Substitutions in a minibinder against an aldehyde-activating protein

The target was an aldehyde-activating protein from Gammaproteobacteria.

Target sequence: MNYSSTCSCGKVAIKISLPKNIEEYEPRACDCDFCMARSLSYLSDSNGQLKVYHSSELEPFKQGSEQASFWQCSSCHDLVVVTCEIDNHTKGAINARMFEKQYNLKPAVSVSPKTLAPEEKLNRWNTVWLKVEFCD

Starting binder sequence: NSKLRRRQRRLGRILSRLYQEAVKEYDFSENDKLTIRRQMRAIVADPSPDSERKFRKVIRFMAEN

Predicted complex (target, then binder):
Amino acid sequence: MNYSSTCSCGKVAIKISLPKNIEEYEPRACDCDFCMARSLSYLSDSNGQLKVYHSSELEPFKQGSEQASFWQCSSCHDLVVVTCEIDNHTKGAINARMFEKQYNLKPAVSVSPKTLAPEEKLNRWNTVWLKVEFCD
Amino acid sequence: NSKLRRRQRRLGRILSRLYQEAVKEYDFSENDKLTIRRQMRAIVADPSPDSERKFRKVIRFMAEN
């Protein structure tokens, strides 16, 4: 199933391919201070794919252990996607807020990735995150 | 600024025509059409010499993905 959306100002577009209906997923809310302060939650599926268009309009930053990159729109500062490089592939999770106006998403469930060792985080992300392609 | 507003109006007309041609050519979902229109408005808001080319790339991205 294919879905598309944009950041709030419309400059960044995404297209996501999911094997299930988007409303069947439980968004995952990280319990770190940064994600809780912004009420962030994420969607992913290891059998899905995310393409991000106008990637030059995104700016990356790091938080916590700095293993993942957070990508926000440079104009409206919406968080779009979080990514990590695994074995020369980009894997990531989409901010669930990208779809909350269009769909009745399930309530987010709390997760604690900060309790995992760095290698355990990478293995988890590889098994649950989307393939990500940045396009210009 | 009246010069900027004239550029935006002219660009808006051009991109709307391209959009109408694209929706005749491709079978976009309603969700994709919404995404394309949001992209069109963002491009119109900040005109440049590349604006039409940028919008044609949006259409290609949405049609191919």

Nothing here was measured at the bench: all structures and effects on binding are computed predictions.

1. The first variant combined N31H and V58W, and it scored far below the starting design. The binder's Asn31, in helix 2, had hydrogen-bonded to target Ser4 and Gln102, while its Val58, in helix 3, had rested against target Tyr53. The variant could not be placed reliably on the target, and either of the larger side chains may have been responsible.

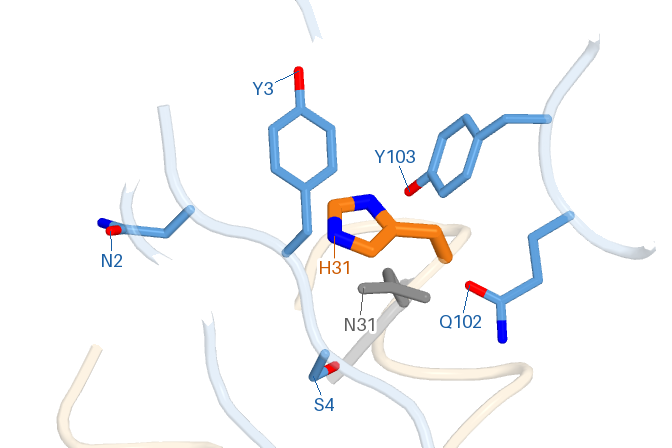
N31H beside target Ser4, Gln102 and Tyr103, with the old side chain in gray, the new one in orange and target residues in blue. Each close-up shows one of several predicted models, with close polar atoms joined by dashes; the text follows the consensus of the predictions, so the two can differ.

2. Together, T35V and K57S were predicted to impair binding. In the parent sequence, Thr35 of helix 2 had both touched and hydrogen-bonded to target Ser4, whereas Lys57 of helix 3 only grazed target Tyr53. Valine lacks the hydroxyl for that bond, a plausible cost, but the modelled complex was too uncertain to show what had changed.

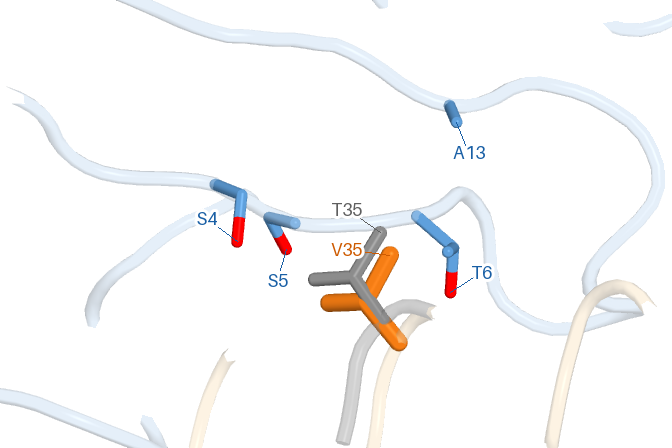
T35V with target Ser4, Ser5, Thr6 and Ala13.

3. I43M, in helix 2, outperformed the parent sequence in silico and was carried forward. Ile43 had made no consistent contact, and methionine merely brushed target His54. Elsewhere, binder Asp46 gained a salt bridge to target Lys11, and Lys57 and Phe61 settled against target Tyr53 and Ile14, respectively. Binder Asp32 and Asn65 lost polar links to target Lys15, and Asn65 also to Lys51. Any benefit was probably indirect.

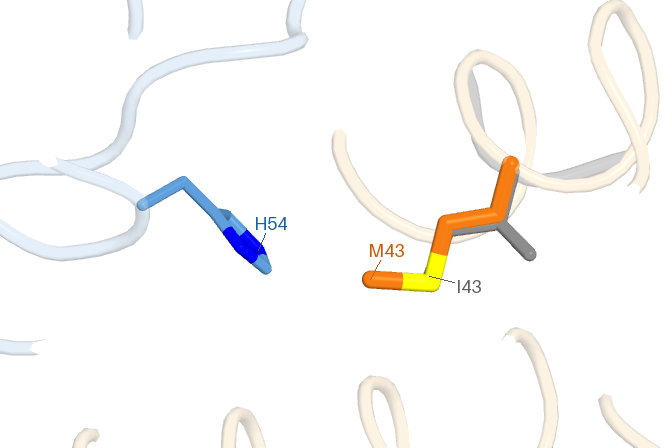
I43M next to target His54.

4. V58F scored below the new parent sequence. Like valine, the ring lay against target Tyr53, and the residue added contact with Ala13 and a backbone hydrogen bond to Tyr53. However, binder Gln39 lost its own contact with Ala13, and the packing just gained by binder Lys57 and Phe61 disappeared. The ring may have competed with Gln39 for space.

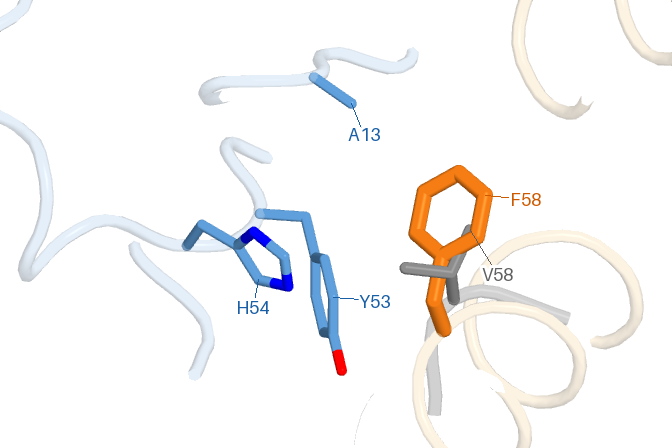
V58F among target Ala13, Tyr53 and His54.

5. On its own, T35V was predicted to be deleterious. Valine kept threonine's packing against target Ser4 and Ser5 and extended it to Thr6, but gave up the hydrogen bond to Ser4. Because the two side chains are nearly the same shape, this suggested that the hydroxyl mattered on such a polar stretch of strand.

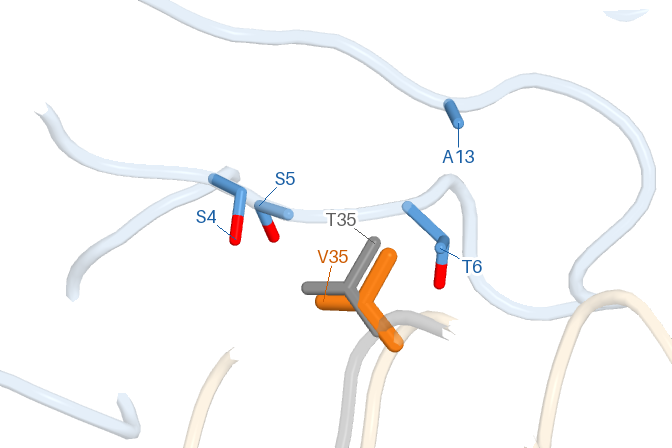
T35V alongside target Ser4, Ser5 and Thr6.

6. Combining T35V with V58F gave a variant that scored far below the parent sequence. Val35 again lacked the bond to target Ser4, and Phe58 again reached target Ala13 as binder Gln39 lost touch with it. Binder Arg38 also came away from target Thr6. The costs of the separate substitutions appeared to accumulate.

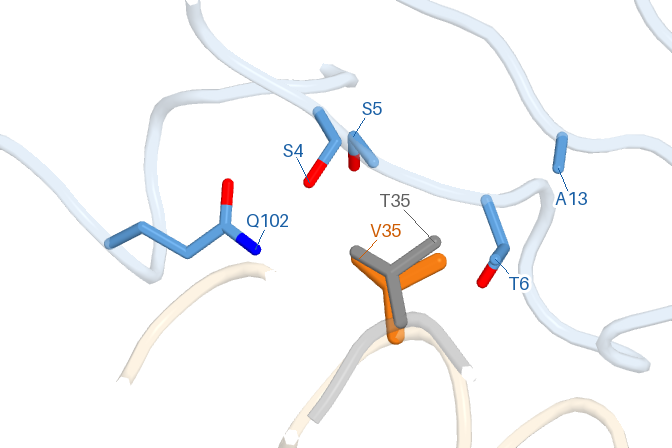
T35V with target Ser4, Thr6, Ala13 and Gln102.

7. D32S with F61R was predicted to impair binding severely. Binder Asp32, in helix 2, had hydrogen-bonded to target Ser4. Phe61, in helix 3, had covered target Ala13, Ile14, Lys15, Lys51 and Tyr53. No dependable arrangement emerged for the variant, but a positive arginine would probably sit poorly between those lysines.

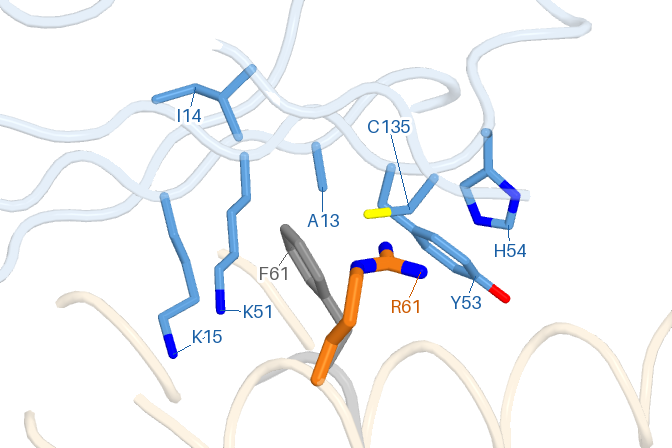
F61R laid onto the earlier design's pose, near target Lys15, Lys51 and Tyr53.

8. The pair N31H and V58Y underperformed badly in silico, and the binder's position on the target was unresolved. Histidine may have been unable to copy Asn31's hydrogen bonds to target Ser4 and Gln102, or tyrosine may have crowded Val58's former place beside target Tyr53. The two effects could not be separated.

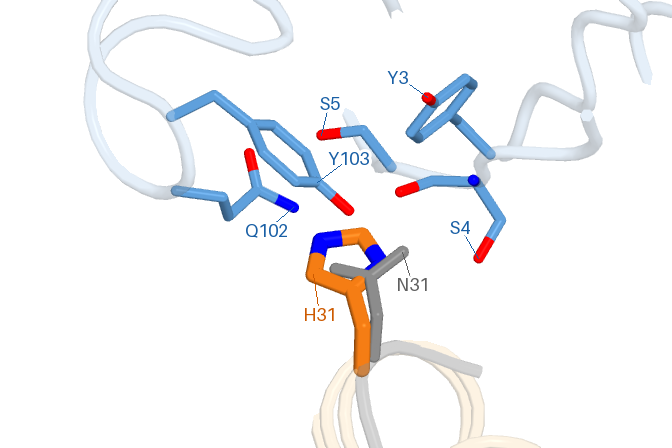
N31H overlaid on the earlier design's pose, with target Tyr3, Ser4 and Gln102.

9. N31T plus F61Q was predicted to be strongly deleterious. Threonine removed the amide with which binder Asn31 had engaged target Ser4, and glutamine put a flexible polar group where Phe61 had offered a broad nonpolar face. Either loss could account for the result, though there was no trustworthy complex to inspect.

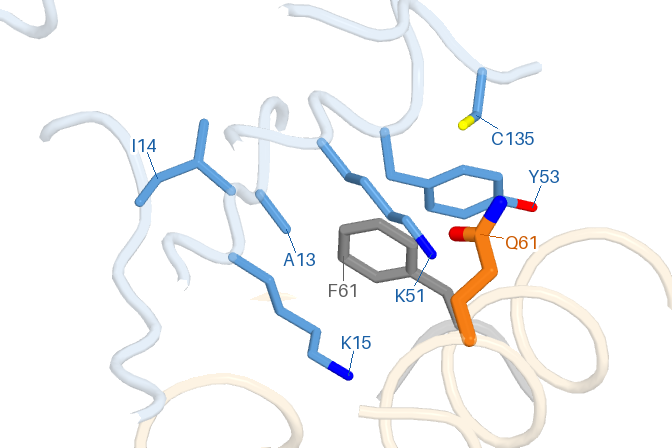
F61Q placed on the earlier design's pose, among target Lys15, Lys51, Tyr53 and Cys135.

10. A variant carrying D32Y and F61G scored far below the parent sequence. Its placement was uncertain too. Tyrosine replaced a small acidic partner of target Ser4 with a bulky ring, while glycine removed the whole side chain that had lain across target Lys15, Lys51 and Tyr53. Glycine also tends to destabilize helices, which may have added to the cost.

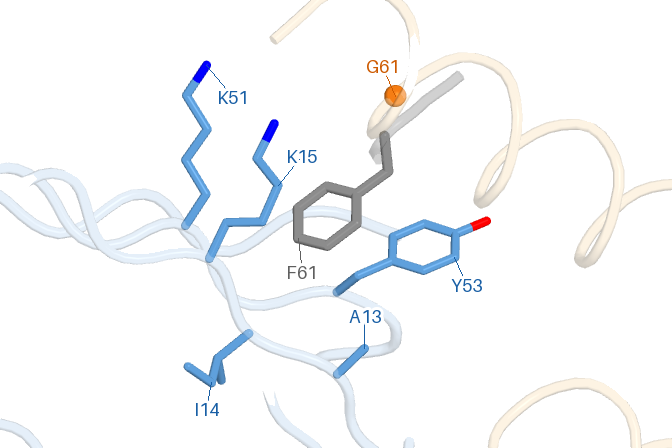
F61G superimposed on the earlier design's pose, facing target Lys15, Lys51 and Tyr53.

11. R38K, in helix 2, was predicted to be neutral and was not retained. Lysine leaned against target Thr6 as arginine had, and binder Lys54 picked up contact with target His54. In this setting, one long, positive side chain seemed able to stand in for another.

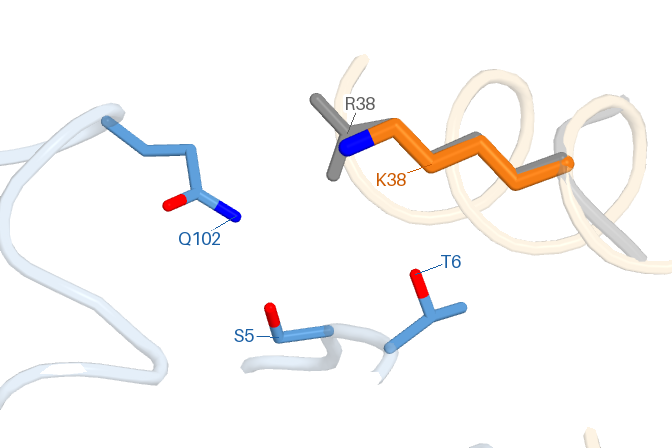
R38K near target Ser5, Thr6 and Gln102.

12. Q39M and V58F together were predicted to improve binding, and both entered the parent sequence. Binder Gln39 had hydrogen-bonded to target His54 and the backbone of Gly10 and Lys11. Methionine instead nestled against target Lys11 and Tyr53, while Phe58 covered Ala13 and Tyr53. Binder Lys57 and Phe61 also reached target Asp136 and Cys135, respectively. Since V58F alone had underperformed, the ring apparently suited a flexible, nonpolar neighbor better than glutamine. Q39M was never tried alone.

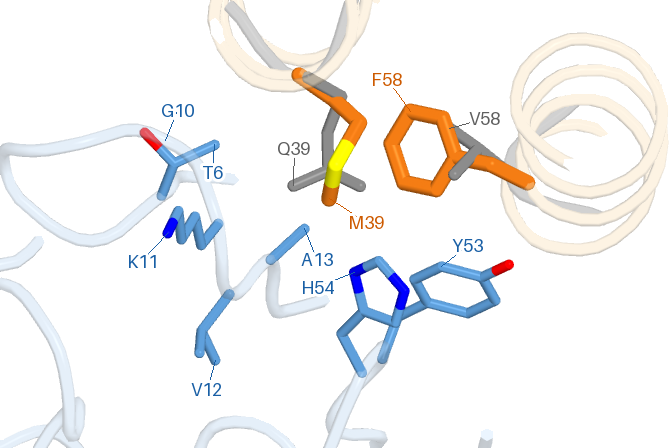
Q39M and V58F with target Lys11, Ala13, Tyr53 and His54.

13. F58Y with N65Y greatly underperformed the updated parent sequence in silico. The first substitution added a hydroxyl to the ring that had contacted target Ala13 and Tyr53. The second replaced the binder's terminal asparagine, a hydrogen-bonding partner of target Lys15 and Lys51. Burying that hydroxyl might have been costly, but without a reliable structure the cause remained open.

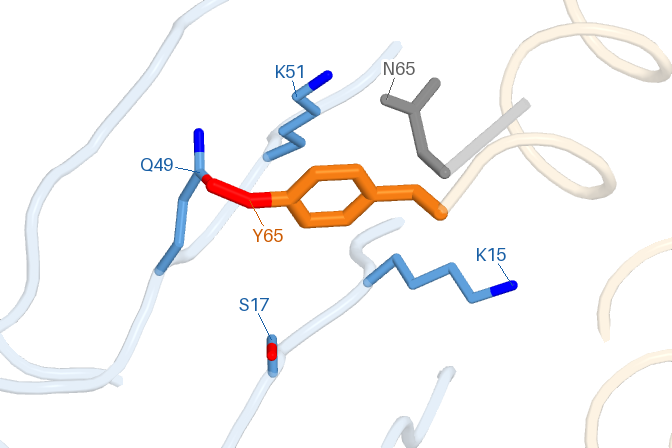
N65Y near target Lys15, Ser17, Gln49 and Lys51.

14. D46N, in the loop after helix 2, scored below the parent sequence. Asp46 had by now only a glancing contact with target Lys11, and asparagine made no lasting contact at all. Binder Met39 also lost touch with Lys11, although Arg38 gained hydrogen bonds to target Thr6 and Cys7. The negative charge may have helped by attracting the lysine even without a steady salt bridge.

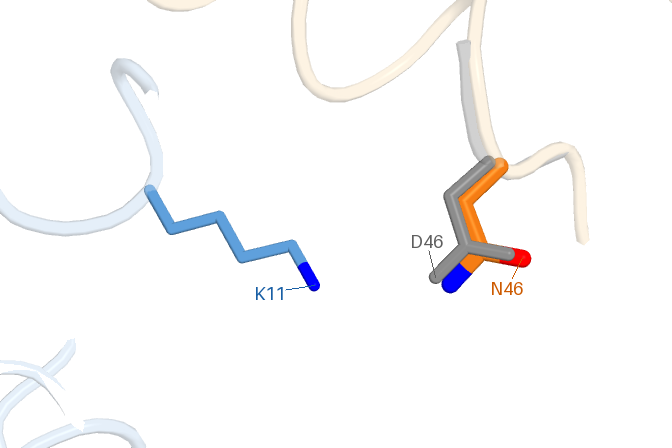
D46N beside target Lys11.

15. T35S was predicted to impair binding. Serine preserved the hydrogen bond to target Ser4 but lost threonine's packing there, and new contacts between binder Asn31 and Ser4 did not make up for it. Taken with T35V, this implied that the position benefited from both threonine's hydroxyl and its methyl group.

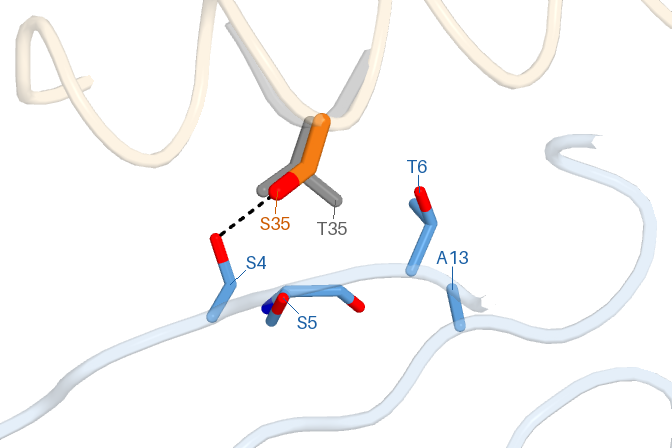
T35S facing target Ser4, Ser5, Thr6 and Ala13.

16. The substitutions D46L and K57E were predicted to be highly deleterious. Leucine, like aspartate, only skimmed target Lys11, but offered it no opposite charge. Binder Lys57 had lain against target Asp136 and hydrogen-bonded to its backbone, and glutamate lost that interaction, perhaps repelled by the acidic residue. Each change plausibly worsened the match of charges.

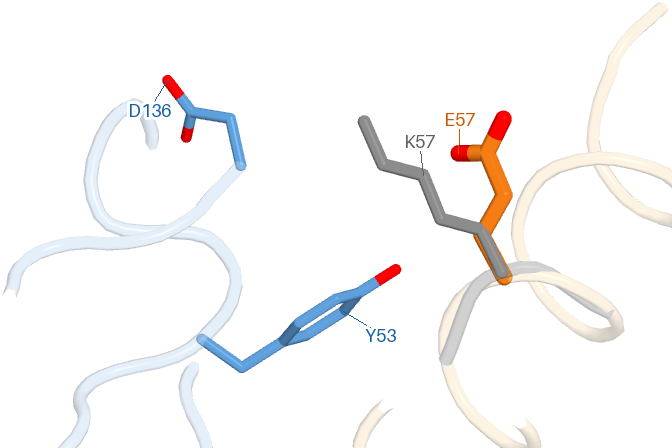
K57E with target Tyr53 and Asp136.

17. L34R and A45R, both in helix 2, scored above the parent sequence and were kept. Leu34 had scarcely reached target Gln102, whereas Arg34 rested against it. Ala45 had lacked a regular partner, whereas Arg45 hydrogen-bonded to the backbone of target Cys9. Binder Arg38 also bonded to target Thr6 and the backbone of Cys7 and Ser8, while Asp32 lost a salt bridge to target Lys15. Arginine's reach and hydrogen-bond donors probably suited this polar surface, but neither substitution could be credited individually.

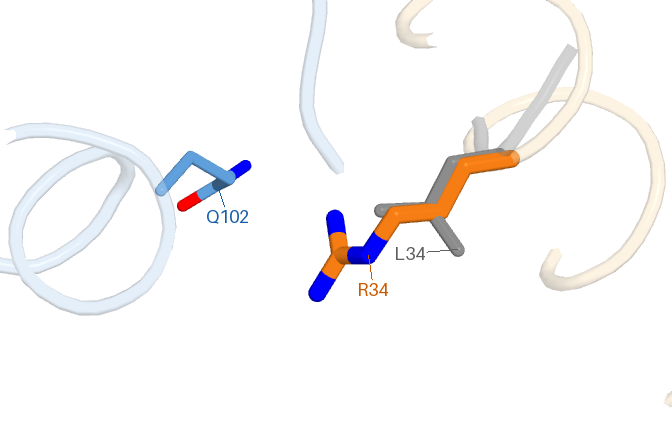
L34R next to target Gln102.

18. With R34Y and A42N, the design scored far below its new parent sequence. Tyrosine maintained the contact with target Gln102. Binder Ala42 had fitted against target Gly10 and Lys11, but asparagine met Cys9 and Gly10 instead, bonding to the Cys9 backbone. Binder Met39 lost contact with target Lys11 and Tyr53, and Asp46 lost the salt bridge it had regained with Lys11. The larger residue at position 42 may have shifted the helix along this loop.

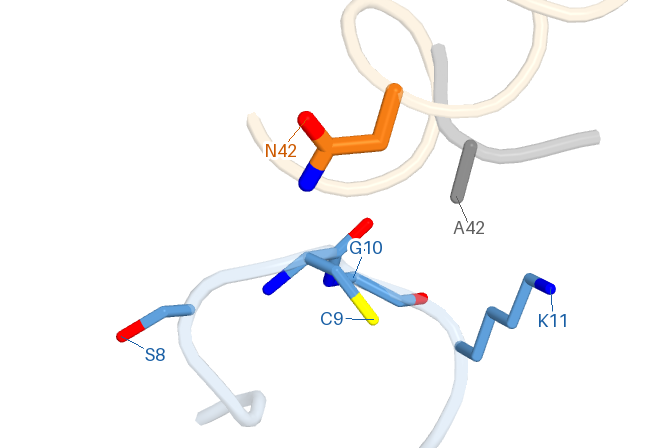
A42N beside target Ser8, Cys9, Gly10 and Lys11.

19. N31L with T35Q underperformed by a wide margin in silico. Leucine touched target Gln102 but could not replace Asn31's hydrogen bonds to the side chain and backbone of target Ser4. Binder Gln35 did bond to both, and spread over target Ser5 and Thr6. These gains seemingly failed to offset the loss of Asn31, or glutamine was itself too large for the site.

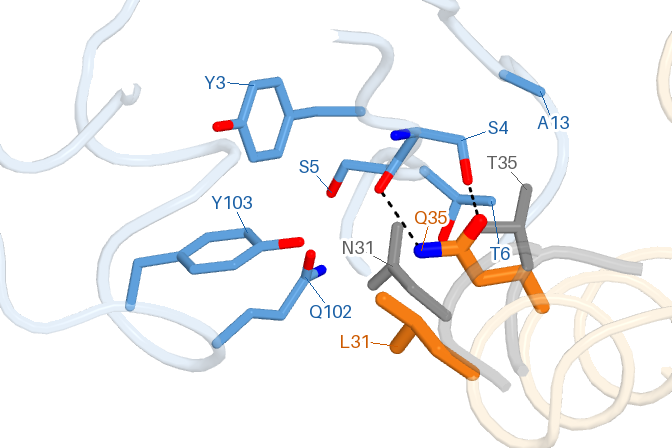
T35Q and N31L with target Ser4, Ser5, Thr6 and Gln102.

The best design overall was variant 17, carrying L34R, Q39M, I43M, A45R and V58F. It scored far above the starting design, and its interface was predicted with confidence.

Final binder sequence: NSKLRRRQRRLGRILSRLYQEAVKEYDFSENDKRTIRRMMRAMVRDPSPDSERKFRKFIRFMAEN

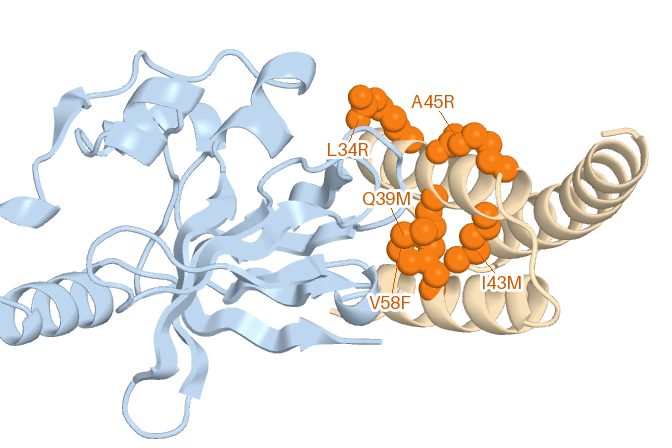
The whole final complex, with the target in pale blue, the binder in pale orange and side chains that differ from the start as orange spheres.

Against this target, the predictions favored a binder with a polar anchor and a nonpolar patch. The anchor was binder Asn31, Asp32 and Thr35, all hydrogen-bonding to target Ser4, with the clearest evidence for threonine. The patch was binder Met39, Phe58 and Phe61, gathered around target Tyr53, with Phe58 favored only alongside Met39. Around these, the preferred binder had a small Ala42 against the target's Gly10 loop, methionine at 43, arginines at 34 and 45, a negative residue at 46 facing target Lys11 and a positive one at 57 facing target Asp136. Position 38 accepted lysine when tried, although arginine supplied the final bonds to the loop.

The predictions disfavored removing either the hydroxyl or the methyl of binder Thr35, or neutralizing Asp46. On the weaker evidence of paired substitutions, they also argued against replacing Asn31 or Phe61, enlarging Ala42, reversing the charge at 57, or putting tyrosine or tryptophan at 58. Extra contacts at a substituted position often brought no predicted benefit when neighboring residues lost theirs.